The target is a DUF2383 domain-containing protein from Alteromonadaceae, possibly a single domain of it, with this sequence: MSNPNHVEKVSSIIKVLNGGIEFYSDATEKVESQSIKTVFQQMINDKQAAITTLQPFAVAEKGEHEDDSAVAVDIRNMYTKVISSLTSNSDHTFVSQLEEVEDKILAELRDALKEDQPAACTMALNKVLTDMKRNHDQMRALQKSTA

The starting binder is a helical minibinder of 85 residues: SPSLREQLRDVLRELYKALARGENRAKELGREMVRIAKEAKGDPELVRLIKRAALELYFAGKSLEKGNRRAARRHVRRAIRILEN

This is the structural model for those sequences.
């Protein structure tokens, strides 16, 4: 039986991963480099797999979280529309912002792993952490090479 | 009429107040921010500031996903400060 704090952290991680997928999807349409588009699609695929791995340990949370989640979705849409309207023409700008999203994903996973978790959930979180660390390292390298 | 920079600061201040009150004005205020961003495209310095402010709003959204309204307001305040100097 899941610890209530553990349930909330896994659900939050899934929401962050979905936010990342939406951001990568929007950014893919704006960047010009085909090799960067390919990397972004890999990031999307890997995050979808991570969500699948974590889904059994998540419980849907409503009420206060749902109100904040609705506002969060609207703020993310605002962010995305602002960035796309500015069309920086710099693939580096999108890569740089998405690398910061990768940093936040790692922080969320590490915070969840600080909690006492069932063994199966810990194994799932560690697998996802390994995969997202690879994603982060790829985006950090891409950020540097596009600078 | 106020400069685009002043208009954007006002939009962000209203977002800060709305978050403090538990109100969802993000759609309305977001439309204003997008309009300001489009009008700012001929001003590279303002565009740079808008990008920095937008990143703070991205993290404000992430804070709200975790139910942390205080952290979300701190990010919006940082966005406001970016536009003050």

The site is mostly helical. Target residues V71, A72, I75, M78, Y79, V82, I83 and L86 form a hydrophobic strip, with the charged D74, R76 and K104 nearby. All structures and outcomes here are computed, and none has been tested by experiment. Each replacement is made in the working design, the best binder so far, and is carried forward only if predicted binding improves.

Binding is first evaluated for Y58L, in the binder's third helix, which is predicted to neither help nor hurt. Tyrosine rests against the target's F23 and Y79, while leucine keeps Y79 and trades F23 for R76, apparently an even exchange.

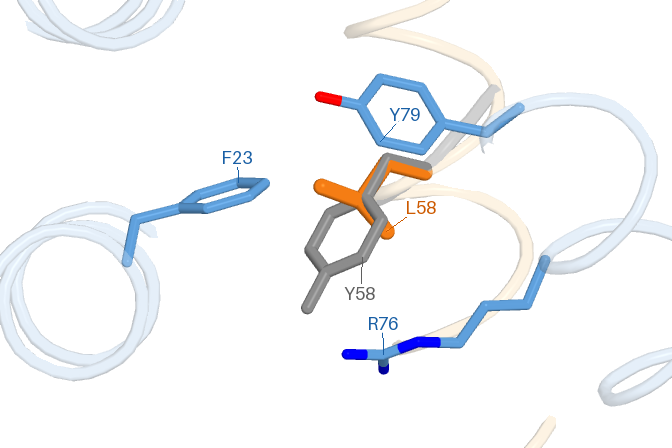
Y58L near target F23, R76 and Y79, with the old binder overlaid on the new pose, the old side chain gray, the new orange and target residues blue. The close-ups each come from a single predicted structure, whose polar contacts are dashed; only those that persist from model to model count as bonds in the text.

G61L, in the same helix, leaves predicted affinity about as it is. Glycine only grazes the target's A72 and I75, whereas leucine presses on I75 and R76. The binder also shifts, gaining contacts around its first loop and losing others at target V82 and K104, which may cancel any benefit.

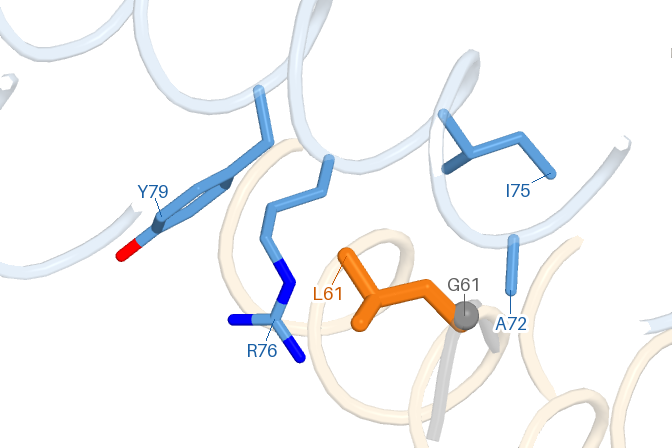
G61L overlaid near target A72, I75 and R76.

Modelled binding after A54L is about the same. This third-helix alanine already meets the target's Y79 and I83, and leucine adds V82. There seems to be room for a larger side chain, but little reward for filling it.

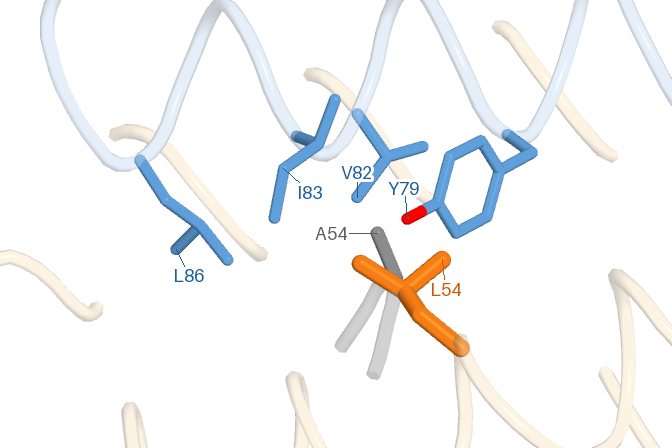
A54L beside target Y79, V82 and I83.

The expectation for Y58M is that binding hardly changes. Flexible methionine retains the target's F23 and Y79 and also reaches R76. Several contacts form elsewhere and one is lost, with no clear net effect.

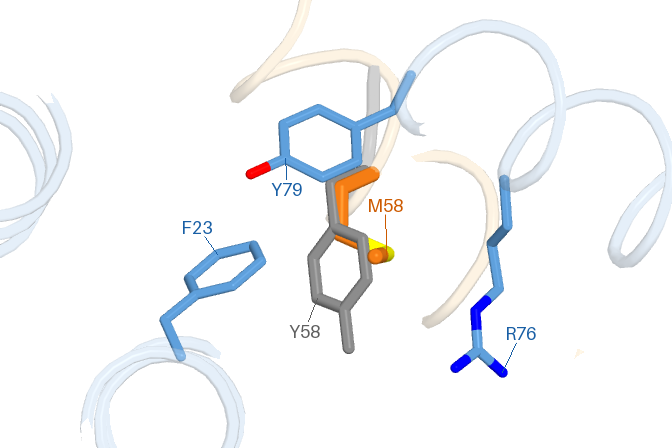
Y58M overlaid near target F23, R76 and Y79.

Evaluated next, L64Y neither helps nor hurts computed binding. Near the end of the third helix, leucine lies against the target's D68, V71 and A72. The larger ring extends to I75 as well, but the starting binder remains the working design.

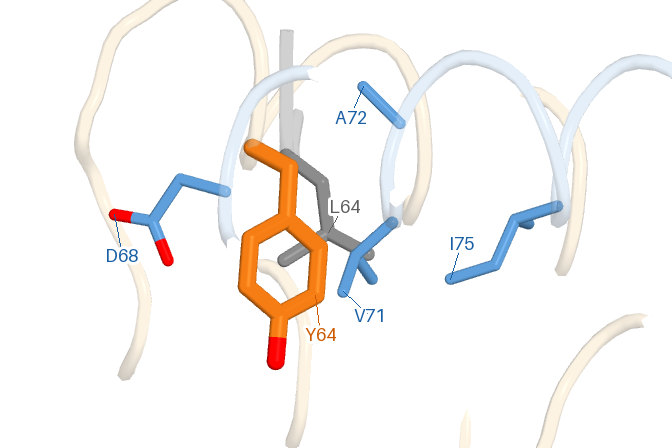
L64Y with target D68, V71, A72 and I75.

Y58F improves predicted affinity and enters the working design. Phenylalanine keeps the target's F23 and Y79 and adds R76, while binder A26, K41 and K51 gain contacts with target I75, S85 and I83, respectively. Methionine makes these same contacts without benefit, so they alone do not explain the gain. A rigid ring with no hydroxyl may suit this pose best.

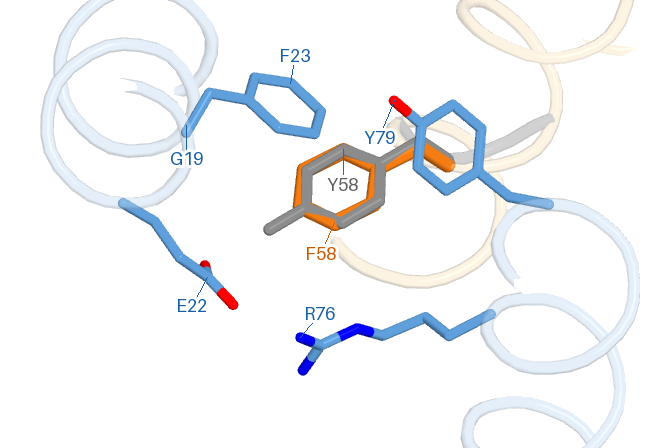
Y58F overlaid near target F23, R76 and Y79.

Binding after the paired replacements A26Y and L64M is predicted to be weaker. In the second helix, the new tyrosine keeps target D74 and exchanges I75 for V71 and M78, while the methionine keeps leucine's partners. Binder N24 loses its contact with target V71 and its hydrogen bond to D74, although binder K27 gains a salt bridge to D74. The ring may crowd the neighboring loop, but neither replacement is tested alone.

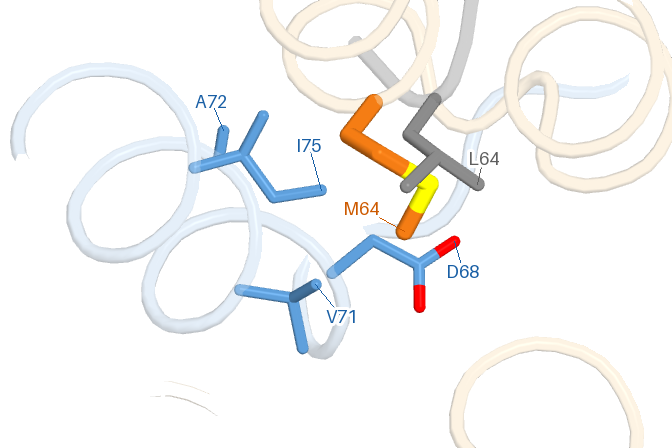
L64M, one of the paired replacements, with target D68, V71 and A72.

E65D, at the end of the third helix, is expected to weaken binding. Glutamate both lies along the target's R76 and forms a salt bridge with it. Aspartate, one carbon shorter, keeps only the bridge, suggesting that reach matters as well as charge in this pose.

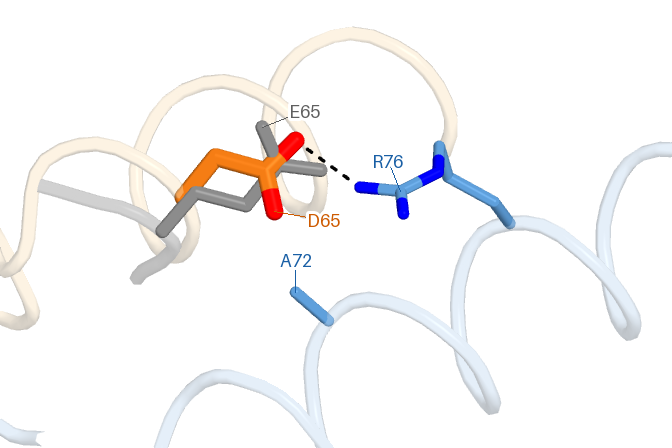
E65D beside target A72 and R76.

On evaluation, M33A in the second helix hurts predicted binding. Methionine touches the target's V82, whereas alanine touches M78 instead, and binder V34 loses V82 too. Removing most of the side chain probably loosens the fit along the hydrophobic strip.

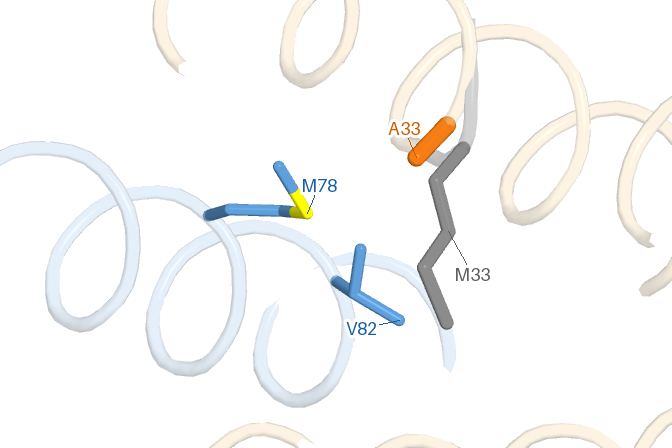
M33A with target M78 and V82.

M33L also weakens modelled affinity. Like alanine, leucine meets the target's M78 in place of V82, and binder A26 loses target I75. Hydrophobic bulk seems insufficient here, and methionine's long, unbranched shape may be what counts.

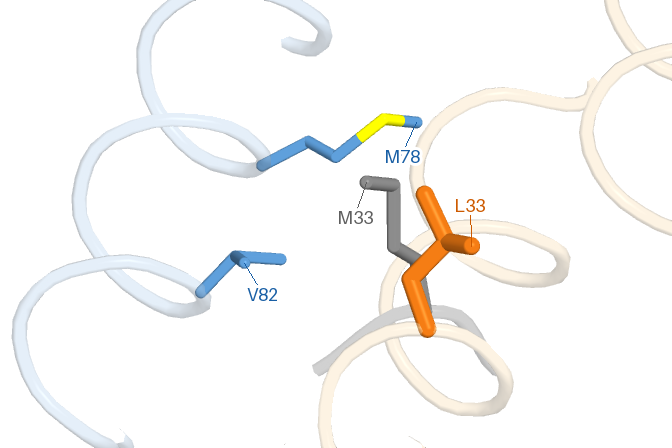
M33L with target M78 and V82.

Predicted binding after L55Q is much stronger, and this becomes the working design. The third-helix leucine sits against the target's F23, V101 and K104, while glutamine merely brushes Y79. The binder settles into a different pose, in which its N24 and K27 hydrogen-bond to target S69 and its M33 regains target M78, although its E56 loses a salt bridge to target K104. Since glutamine itself touches so little, the gain plausibly comes from this repositioning. A well-packed residue can hold a binder in a less favorable pose.

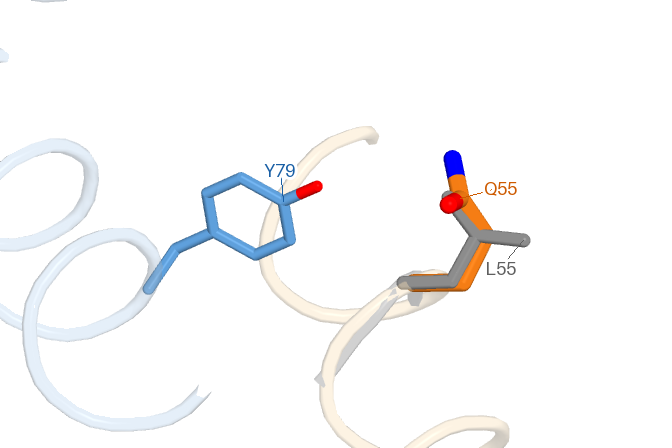
L55Q overlaid near target Y79.

The prediction for N24D is that binding stays roughly unchanged. This loop asparagine hydrogen-bonds to the target's D74 and the backbone of S69. Aspartate still touches V71, but loses both bonds and puts a negative charge beside D74. Binder K41 gains a hydrogen bond to target S85, yet the contacts do not clearly explain the tolerance.

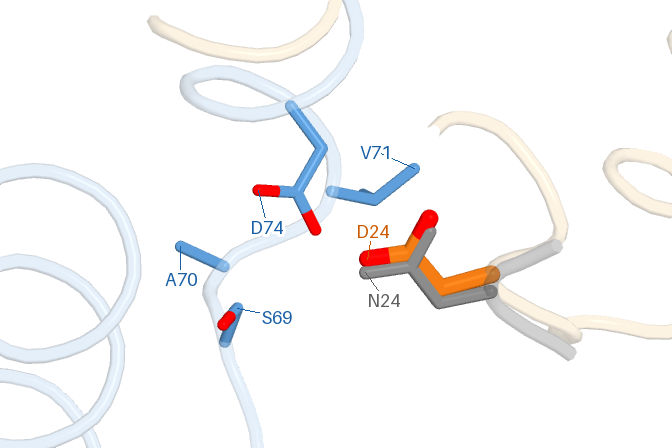
N24D among target S69, V71 and D74.

Binding is evaluated again for E65D, which now neither helps nor hurts in the prediction. In the new pose, glutamate forms a salt bridge with target R76 and a backbone hydrogen bond to K104. Aspartate forms salt bridges with both, perhaps offsetting its shorter reach. The same replacement can thus fare differently once the pose has moved.

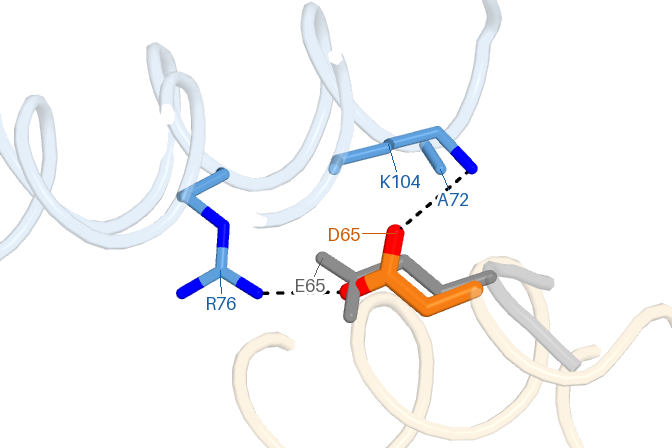
E65D with target R76 and K104.

Together, F58Y and G61A improve computed affinity, and both are carried forward. The restored tyrosine keeps target Y79 and adds Q97. Alanine sets its methyl group against target I75 and R76, where glycine offers little, and it generally stabilizes helices better too. Binder L57 also gains contact with target M78. Either replacement, or both, could be responsible.

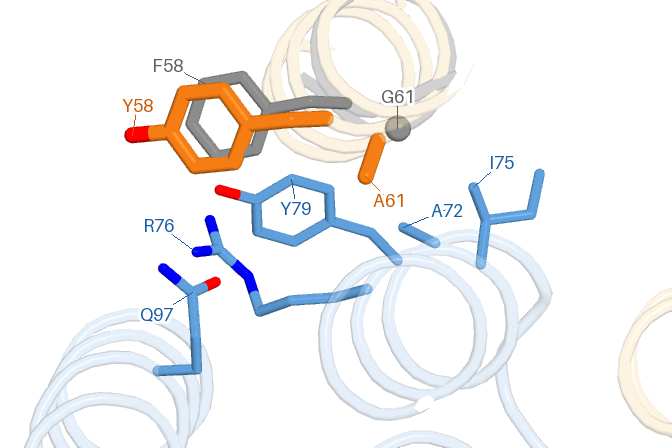
F58Y and G61A with target I75, R76, Y79 and Q97.

Binding after K51R, in the third helix, is predicted to be much the same. Arginine keeps lysine's contact with target L86 and adds a hydrogen bond to its backbone. Binder A37 loses touch with L86, possibly balancing that gain.

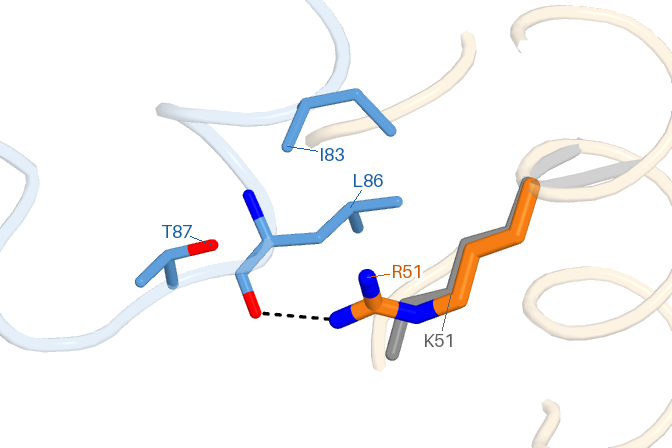
K51R near target I83, L86 and T87.

A54F is expected to leave binding essentially unchanged. The ring adds target V82 to alanine's partners, Y79 and I83, but binder M33 and V34 both lose V82. As with leucine at this position, extra bulk brings no clear advantage.

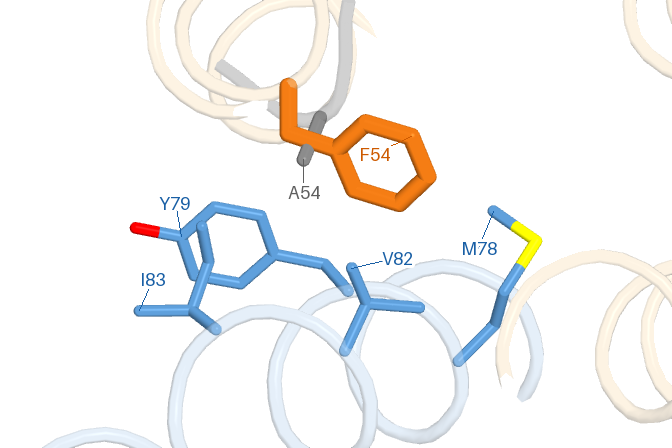
A54F beside target Y79, V82 and I83.

When V47M is evaluated, it neither helps nor hurts modelled binding. Both side chains reach the target's L86 from early in the third helix, so the longer one finds no new partner, and binder K38 loses contact with target S85.

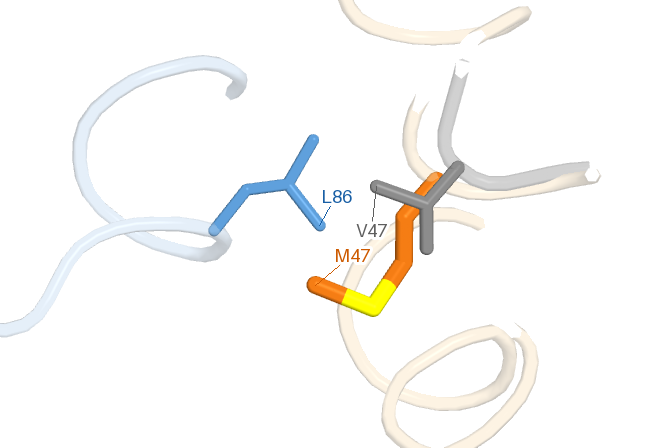
V47M beside target L86.

E65L greatly weakens predicted affinity. Leucine preserves the contact and backbone hydrogen bond with target K104, but cannot form the salt bridge to R76, and binder L57 loses target M78. Since aspartate is tolerated in this pose, the missing negative charge is the likely cause.

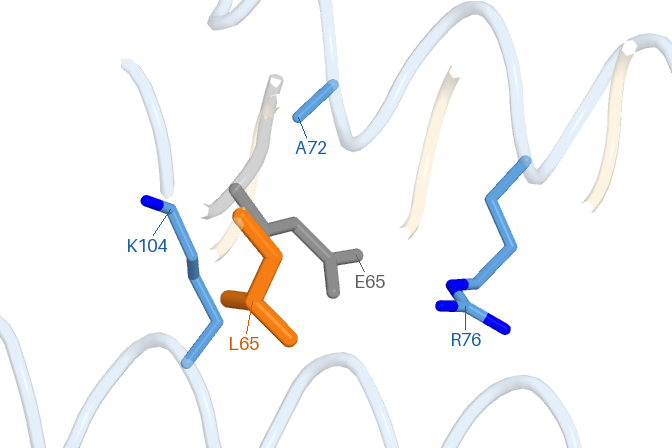
E65L with target R76 and K104.

The best design overall carries L55Q and G61A, with position 58 back at tyrosine. Its interface is modelled with confidence, and it is predicted to bind far better than the start: SPSLREQLRDVLRELYKALARGENRAKELGREMVRIAKEAKGDPELVRLIKRAAQELYFAAKSLEKGNRRAARRHVRRAIRILEN

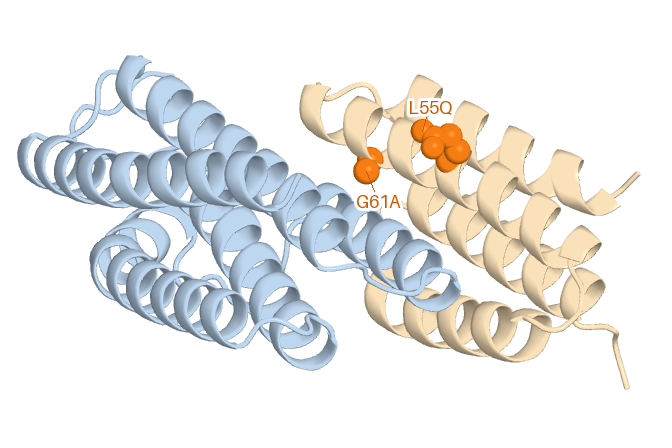
The final complex, with the target pale blue, the binder pale orange and the side chains changed by L55Q and G61A as orange spheres.

The predictions favor a binder that covers the target's hydrophobic strip with nonpolar side chains, including its M33, V34, V47, A54, L57 and L64. Methionine is preferred at binder position 33, while enlarging 47, 54 or 64 alone gains nothing. Against target Y79, they favor an aromatic residue at 58: phenylalanine in the earlier pose, and tyrosine paired with a small alanine at 61 in the later one. Glutamine is strongly preferred to leucine at 55, apparently for the pose it allows.

At binder position 65, the predictions favor an acidic side chain facing target R76, with glutamate serving in both poses. The replacements to avoid are leucine at 65, alanine or leucine at 33, and the combination of A26Y with L64M.